Mutating a minibinder against an ArsR family transcriptional regulator

The binder covered a surface where a helix of the target, an ArsR family transcriptional regulator from a Gammaproteobacteria bacterium, leads through a loop into a strand. A 73-residue minibinder met this surface with two helices. All structures and binding effects described here were predicted by computation, and none was measured in an experiment.

Target sequence: MDKINLKLLKLVQKDNRLTAEQLGEIIGLSPSACQKRLTRMRSEGIIEADVSVISPKALGLTLTMIVNVTLKREQPQIIDQFKQSMRESDEVMQCFCVTGNTDFVVIVNALDMEHFDKFAQTFLYGNPHIRHFETSIVIDRVKTGFNINIDIDIDIEDN

Starting binder sequence: SERRRQFLEALRLFLEAMNKLSREYMNRRNRGGGDDEEFREEFRKFRRLFRRFEKEFRDDGFDFEEFLRLLRR

Computed backbone of the complex, before any changes:
């Protein structure tokens, strides 16, 4: 990863609405050179997505739940089936397969407890391969961004 | 504030009770227990209690001691 691409990543992570012209002025490249680099990084998966972050509260999704799920461990394909069910659920914002005393951490947004209960009936209680699950509510979204620290001061010798 | 503090405490207690009920239900199911109307009724009672609690809190009519009494049955 060269320094120019690292600078581009730092800029677009902070403000994805910067134009190729604006990026070129900051980086010292033509707009077309900036765009070509960004297109390549998208095609290579270095930039995974370009999306807007929407407030759940603005859409009436007033509850954010963290669900810790423990599966029965006798059937290995059960893990893949659970992963797929989480991908298909509209209520699931994020799902992580984790180590420790639980198998998955699932982040769910819901309108209210009735909405969450319907989700749980379908995707949790309705899954016979779940041993148990525990639900916590998010009281405060202290830090929820996608920012990654990009240290462009790492000296890459080109001597 | 005292209002927000009471809400957060009530929510914490509710989720502790719900997690306990959920674990008991799932343990029974995992041991081959059949459909249990009593457990489904308990879940419906908890849903109704929480909806009432949320409404009363929004309407500034929440009674924390009454909530605790209802939660413990």
């Amino acid at each position: 990863m060269d320094k120019i691409n690292l600078k581009l990543l730092k800029l677009v992570q902070k403000d994805n609405r910067l134009t190729a012209e604006q990026l070129g002025e900051i980086i010292g490249l033509s707009p077309s050179a900036c765009q070509k680099r960004l297109t390549r990084m998208r095609s290579e998966g270095i930039i995974e997505a370009d999306v807007s972050v929407i407030s759940p509260k603005a859409l009436g999704l007033t509850l954010t739940m963290i669900v810790n799920v423990t599966l029965k461990r006798e059937q290995p394909q059960i893990i893949d089936q659970f992963k797929q069910s989480m991908r298909e659920s509209d209520e699931v914002m994020q799902c992580f397969c984790v180590t420790g005393n639980t198998d998955f951490v699932v982040i769910v947004n819901a309108l209210d407890m009735e909405h969450f209960d319907k989700f749980a009936q379908t995707f949790l209680y309705g899954n016979p391969h779940i041993r148990h699950f525990e639900t916590s509510i998010v009281i405060d979204r202290v830090k929820t961004g996608f920012n990654i620290n990009i240290d462009i001061d790492i000296d890459i010798e080109d001597n | 504030s005292e209002r927000r503090r009471q809400f957060l405490e009530a929510l914490r207690l509710f989720l502790e009770a719900m997690n306990k009920l959920s674990r008991e239900y799932m343990n029974r199911r995992n041991r081959g227990g059949g459909d249990d109307e009593e457990f489904r009724e308990e879940f419906r009672k908890f849903r109704r209690l929480f909806r009432r609690f949320e409404k009363e809190f929004r309407d500034d009519g929440f009674d924390f001691e009454e909530f605790l009494r209802l939660l413990r049955r």

The binder's first helix ran along the target strand, from Ile139 back to the loop at Ile130, while its second faced the target helix bearing Met113, Asp117 and Tyr125. Below, residues numbered under 60 belong to the binder and the rest to the target. Each variant was compared with the baseline, the best design up to that point.

The first variant mutated asparagine 30 to glutamate, and the predicted effect was negative. Asn30 had hydrogen-bonded to the target's Lys72 and the backbone of Arg131. An acid might seem suited to these basic neighbors, but glutamate is longer and lacks the amide's hydrogen-bond donor. The variant could not be placed reliably on the target, so its contacts were unknown.

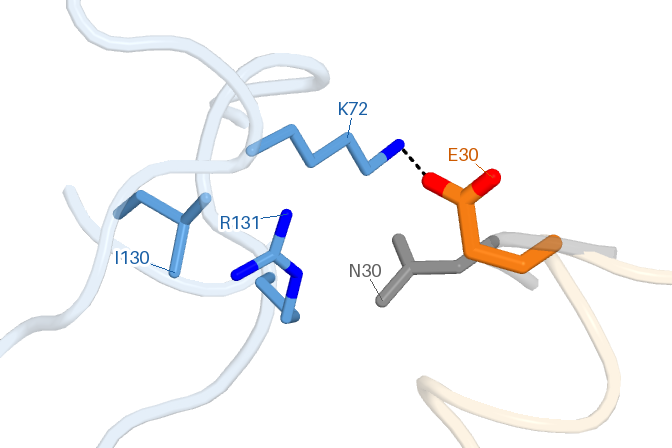
Asparagine 30 to glutamate near Lys72, Ile130 and Arg131, with the old side chain gray, the new one orange and target residues blue. Each close-up shows one of several predicted models, with close polar atoms joined by dashes; only those that persist from model to model count as bonds in the text.

Mutating methionine 26 to aspartate had a negative predicted effect. Met26 had rested against the target's Tyr125 and the stretch from Ile130 to Phe133. No dependable binding arrangement emerged, but a short, charged side chain would probably cover this largely nonpolar patch poorly.

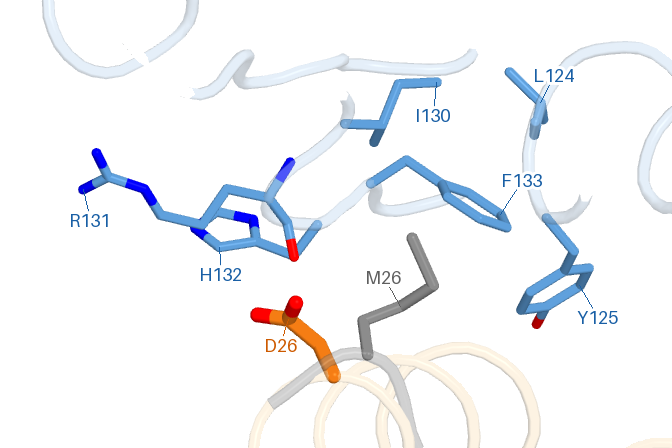
Methionine 26 to aspartate, overlaid on the earlier pose, with target Leu124, Tyr125 and Ile130 to Phe133.

For leucine 11 to valine together with phenylalanine 14 to methionine, the prediction was negative. Leu11 had touched the target's Ile137, and Phe14 its Met113. A shorter side chain or the loss of a rigid ring could have loosened that packing, but the new complex was uncertain and neither mutation was tested alone.

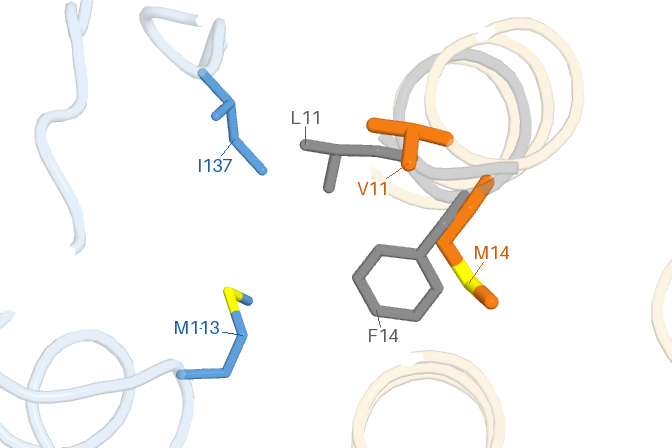
Leucine 11 to valine and phenylalanine 14 to methionine beside target Met113 and Ile137.

Arginine 47 to asparagine gave a negative predicted effect. Arg47 had lain against the target's Asp117 and formed a salt bridge with it. Asparagine offers neither the charge nor much nonpolar surface in its place, a plausible cost, although the variant's position on the target was unresolved.

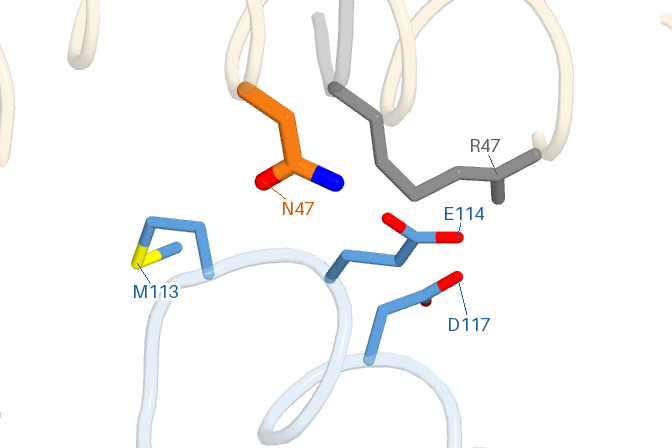
Arginine 47 to asparagine near target Met113, Glu114 and Asp117.

With methionine 26 to phenylalanine, the predicted effect was positive. Phe26 touched the same target residues as methionine, including Tyr125, His132 and Phe133, so the gain presumably came from a broad, rigid ring fitting these aromatic neighbors better. Binder Asn30 lost its contact with Lys72, which was evidently dispensable. This variant became the baseline.

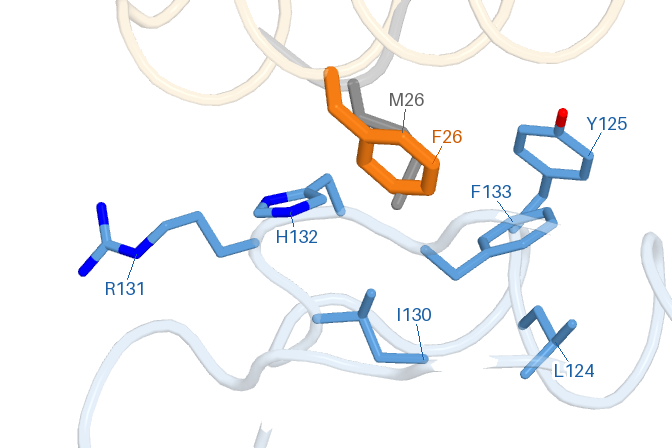
Methionine 26 to phenylalanine with target Leu124, Tyr125 and Ile130 to Phe133.

Asparagine 19 to histidine, paired with arginine 29 to phenylalanine, had a strongly negative predicted effect. Asn19 had hydrogen-bonded to the target backbone at Thr135, and Arg29 to the backbone at Tyr125, Asn127 and Ile130. Phenylalanine's side chain cannot make such bonds, and histidine presents its polar atoms differently. Either could have mattered, and no reliable complex was obtained.

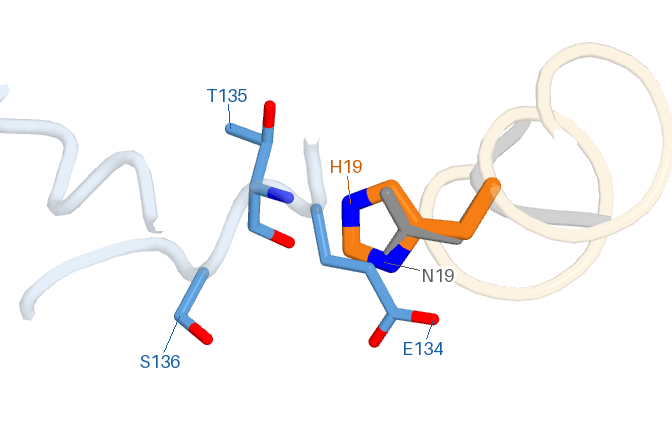
Asparagine 19 to histidine, overlaid on the earlier pose, beside target Glu134, Thr135 and Ser136.

Asparagine 19 to glutamine was tested alone, and its predicted effect was strongly negative. Glutamine keeps the amide but adds a carbon to its stem. The placement of this variant was uncertain, yet the result suggested that bonding to the backbone of Thr135 depended on asparagine's exact reach, since a strand's backbone has little freedom to adjust.

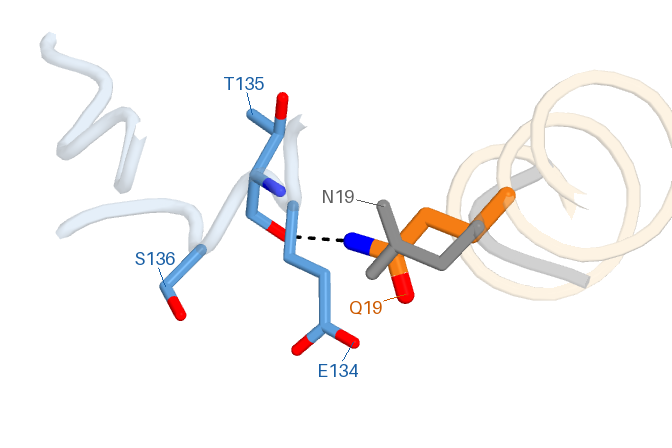
Asparagine 19 to glutamine beside target Glu134, Thr135 and Ser136.

A large negative effect was predicted for arginine 23 to threonine with glutamate 54 to tryptophan. Arg23 had leaned on the target's His132 and formed a salt bridge with Glu134, whereas Glu54 had only grazed Leu63 and Asp112. Losing the bridge or crowding the edge with tryptophan might have been responsible, but there was no trustworthy structure to distinguish them.

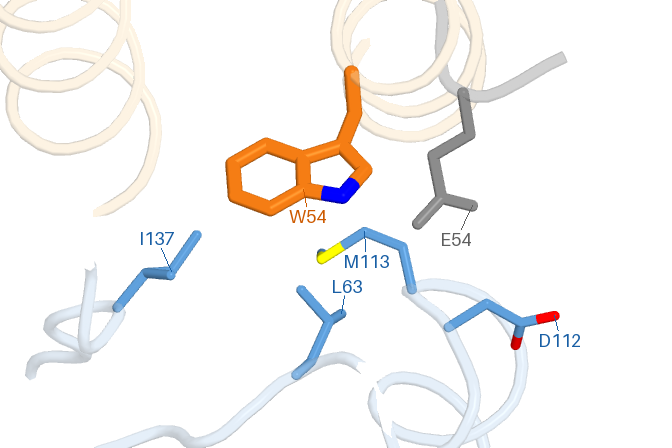
Glutamate 54 to tryptophan near target Leu63, Asp112, Met113 and Ile137.

Phenylalanine 26 to leucine, arginine 47 to glutamate and arginine 51 to glutamine together produced a negative prediction. The variant gave up the ring beside Tyr125, put an acid where Arg47 had paired with Asp117, and altered a residue that merely brushed Glu114. Poorer packing and charge repulsion were both possible, though its contacts could not be established.

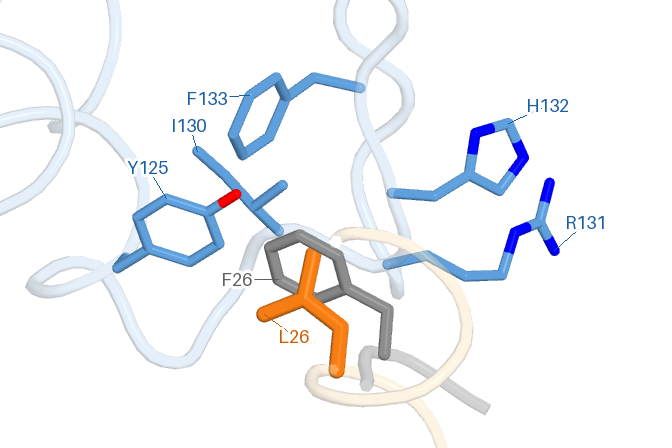
Phenylalanine 26 to leucine with target Tyr125 and Ile130 to Phe133.

Leucine 11 to phenylalanine with phenylalanine 43 to tyrosine was predicted to be about neutral. Phe11 kept the contact with Ile137 and also reached Leu63, while Tyr43 stayed against Tyr125 and added a hydrogen bond to Asp117. Extra contacts did not translate into a better design, and the baseline stayed.

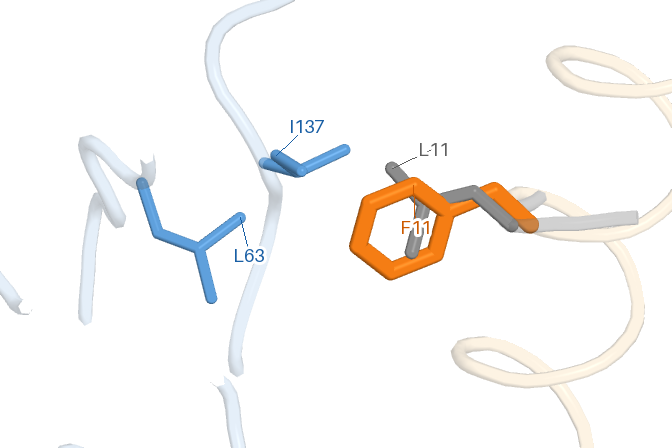
Leucine 11 to phenylalanine beside target Leu63 and Ile137.

The predicted effect of leucine 15 to isoleucine was positive. Leu15 had touched the target's Ser136 and Ile137, whereas Ile15 touched only Ile137. The contacts did not explain the gain, though the branched shape may have sat better against the strand. Ile15 was carried forward.

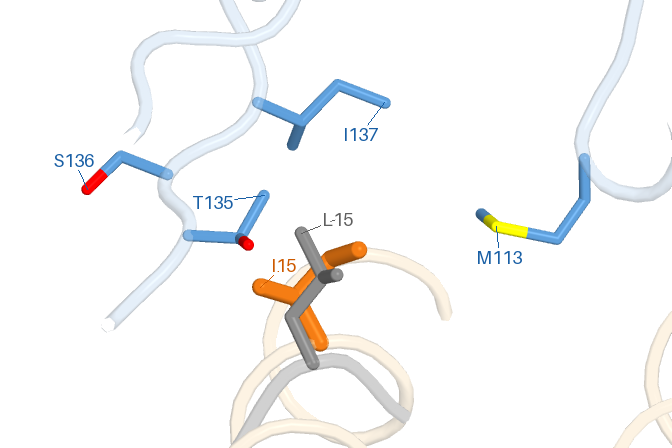
Leucine 15 to isoleucine with target Met113, Thr135, Ser136 and Ile137.

Leucine 8 to valine and phenylalanine 43 to glutamine had a positive predicted effect as a pair. Val8 preserved the contact with Ile139. Gln43 traded the ring's contact with Tyr125 for a hydrogen bond to Gln121, and binder Phe39 now met Tyr125, perhaps compensating. Neither mutation could be credited alone, and both entered the baseline.

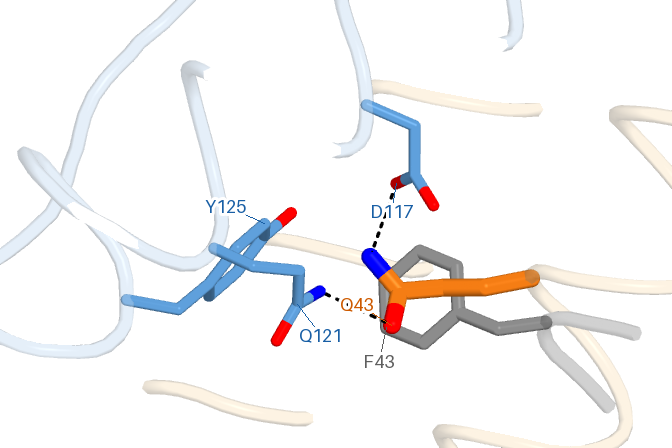
Phenylalanine 43 to glutamine near target Asp117, Gln121 and Tyr125.

For arginine 4 to glutamate, phenylalanine 26 to leucine and glutamine 43 to proline, the combined prediction was strongly negative. Position 4 lost its faint contact with Ile139, and Leu26 fell short of Ile130 and Arg131. Pro43 touched Gln121 without the hydrogen bond, and binder Phe39 left Tyr125. Reduced packing may have combined with proline's tendency to disrupt a helix.

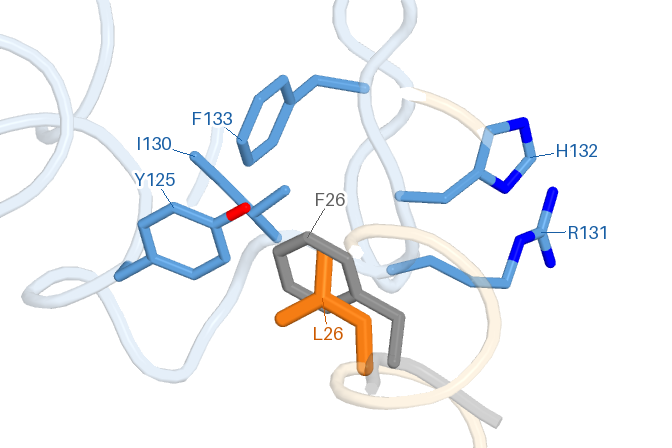
Phenylalanine 26 to leucine with target Tyr125 and Ile130 to Phe133.

Arginine 47 to valine with phenylalanine 50 to tyrosine yielded a positive predicted effect. Val47 gave up the salt bridge to Asp117 but nestled against Met113, Glu114 and Asp117, while Tyr50 kept Met113 and lost Leu63. The bridge was therefore not essential, and valine's nonpolar surface may have supplied what asparagine could not. The pair was kept, with the credit undivided.

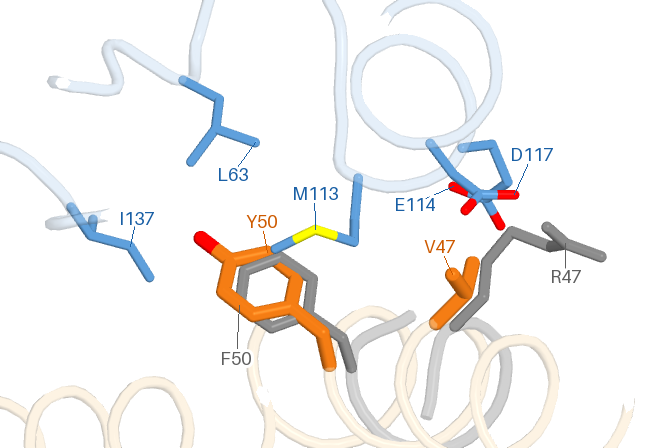
Arginine 47 to valine and phenylalanine 50 to tyrosine among target Leu63, Met113, Glu114, Asp117 and Ile137.

Serine 22 to aspartate plus glutamine 43 to methionine left the prediction essentially unchanged. Asp22 retained serine's hydrogen bond to Tyr125 and fitted more closely against Tyr125 and Phe133. Met43 lost glutamine's hydrogen bonds to Gln121 and Tyr125 and only skimmed the target. A gain and a loss may have cancelled, and the pair was not adopted here.

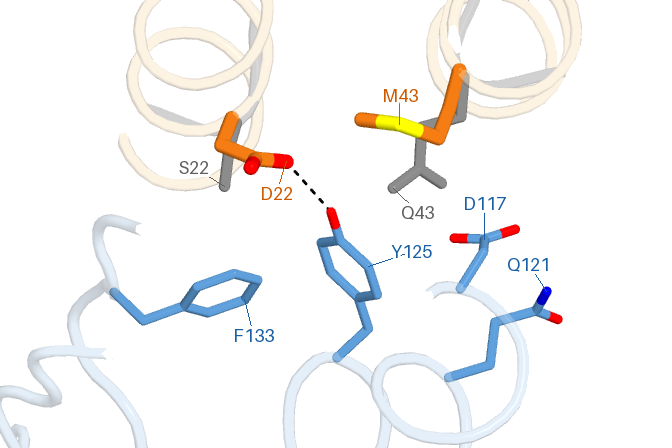
Serine 22 to aspartate and glutamine 43 to methionine with target Asp117, Gln121, Tyr125 and Phe133.

The predicted effect of phenylalanine 14 to tyrosine, tyrosine 25 to alanine and arginine 40 to histidine was negative. Tyr14 still met Met113, and His40 came lightly against Gln121, but Ala25 no longer reached the target's Tyr125. That missing ring was the most visible loss, though not a proven cause, and new hydrogen bonds elsewhere did not rescue the variant.

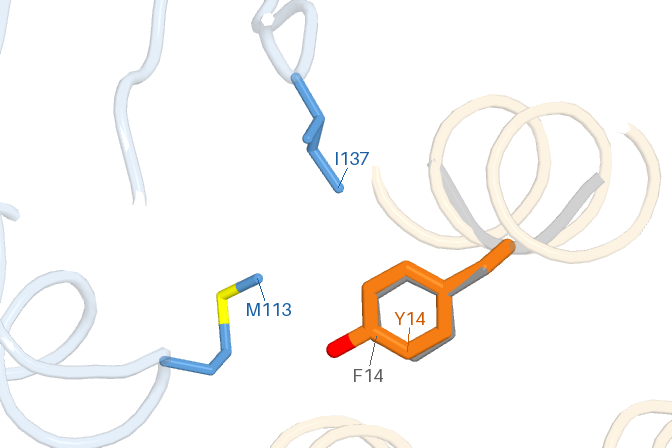
Phenylalanine 14 to tyrosine beside target Met113 and Ile137.

Combining asparagine 19 to glutamine, serine 22 to lysine and tyrosine 25 to leucine gave a strongly negative prediction. The original residues had engaged the target's Thr135 and Tyr125, and the variant found no convincing placement. Gln19 had already been very costly alone, so little could be learned about the other two mutations.

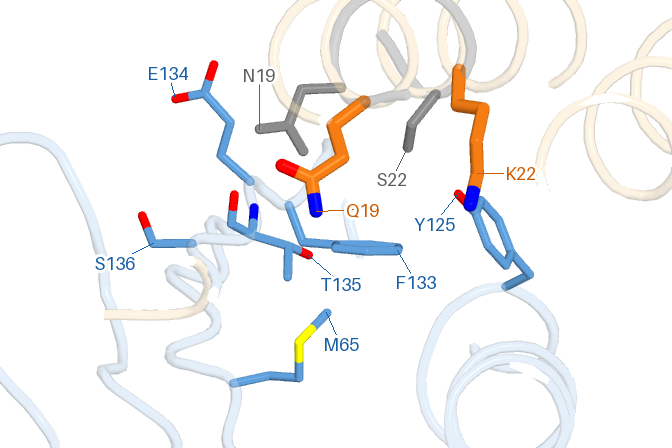
Serine 22 to lysine and asparagine 19 to glutamine, overlaid on the earlier pose, with target Met65, Tyr125 and Phe133 to Ser136.

Serine 22 to aspartate and glutamine 43 to methionine returned with arginine 51 to aspartate, and the predicted effect was positive. The first two had been neutral together and made the same contacts again, which pointed to Asp51, at least in their company. It gave up arginine's salt bridge with Glu114 and sat near the like charges of Asp112 and Glu114, but hydrogen-bonded to the backbone of Met113 and Glu114. These residues begin the target helix, where exposed backbone NH groups welcome a carboxylate, and this capping probably outweighed the repulsion. All three mutations joined the baseline.

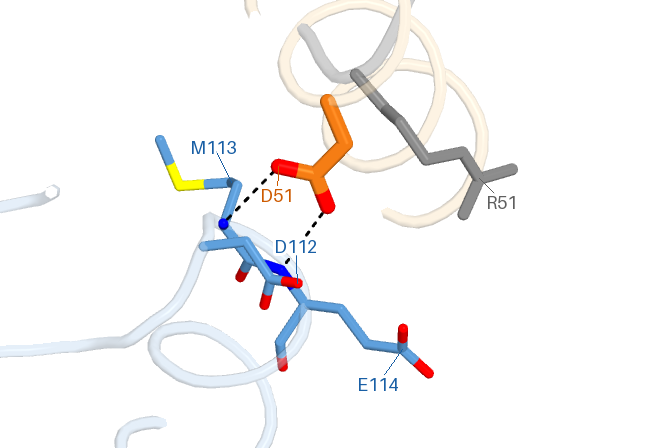
Arginine 51 to aspartate beside target Asp112, Met113 and Glu114.

Phenylalanine 26 to serine had a large negative predicted effect. Ser26 touched only His132, abandoning Tyr125, Ile130, Arg131 and Phe133. Like the earlier substitutions here, it suggested that this patch needed a large nonpolar side chain.

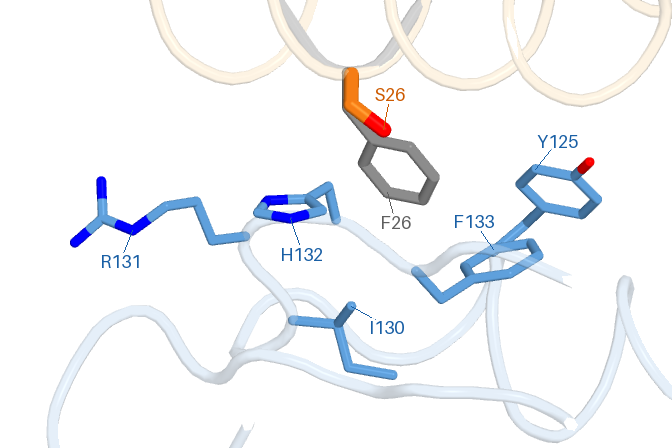
Phenylalanine 26 to serine with target Tyr125 and Ile130 to Phe133.

The best design overall was the baseline that introduced Asp51. It carried Val8, Ile15, Asp22, Phe26, Met43, Val47, Tyr50 and Asp51, had a confidently modelled interface, and was predicted to be far better than the start.

Final binder sequence: SERRRQFVEALRLFIEAMNKLDREYFNRRNRGGGDDEEFREEMRKFVRLYDRFEKEFRDDGFDFEEFLRLLRR

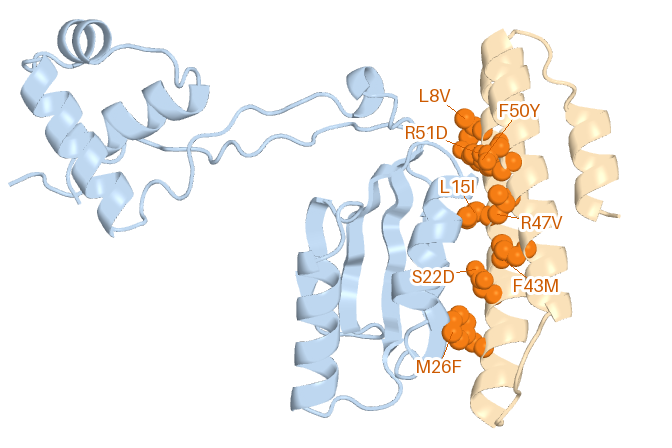
The final complex, with the target pale blue, the binder pale orange and side chains that differ from the start shown as orange spheres.

On this target, the predictions favored an aromatic ring at binder position 26, covering Tyr125 and Ile130 to Phe133, and asparagine at 19, bonded to the backbone of Thr135. They also favored isoleucine at 15 against Ile137 and, in the final background, aspartate at 51 to cap the helix at Met113 and Glu114. Asparagine was preferred to glutamate at 30, beside the backbone of Arg131.

Other preferences rested on combined mutations and were less certain. Nonpolar side chains at 8, 11 and 14 covered Ile139, Ile137 and Met113, with Val47 and Tyr50 also meeting Met113. Arg23 paired with Glu134, Arg29 held the loop backbone, and Tyr25 and a short hydrogen-bonding residue at 22 engaged Tyr125. Position 43 accepted varied side chains, although the variant with proline fared poorly.

The predictions argued against small or polar residues at 26, longer ones at 19, and asparagine at 47. Overall, they favored close nonpolar fit and well-placed bonds to the target backbone over simply adding contacts or matching charges.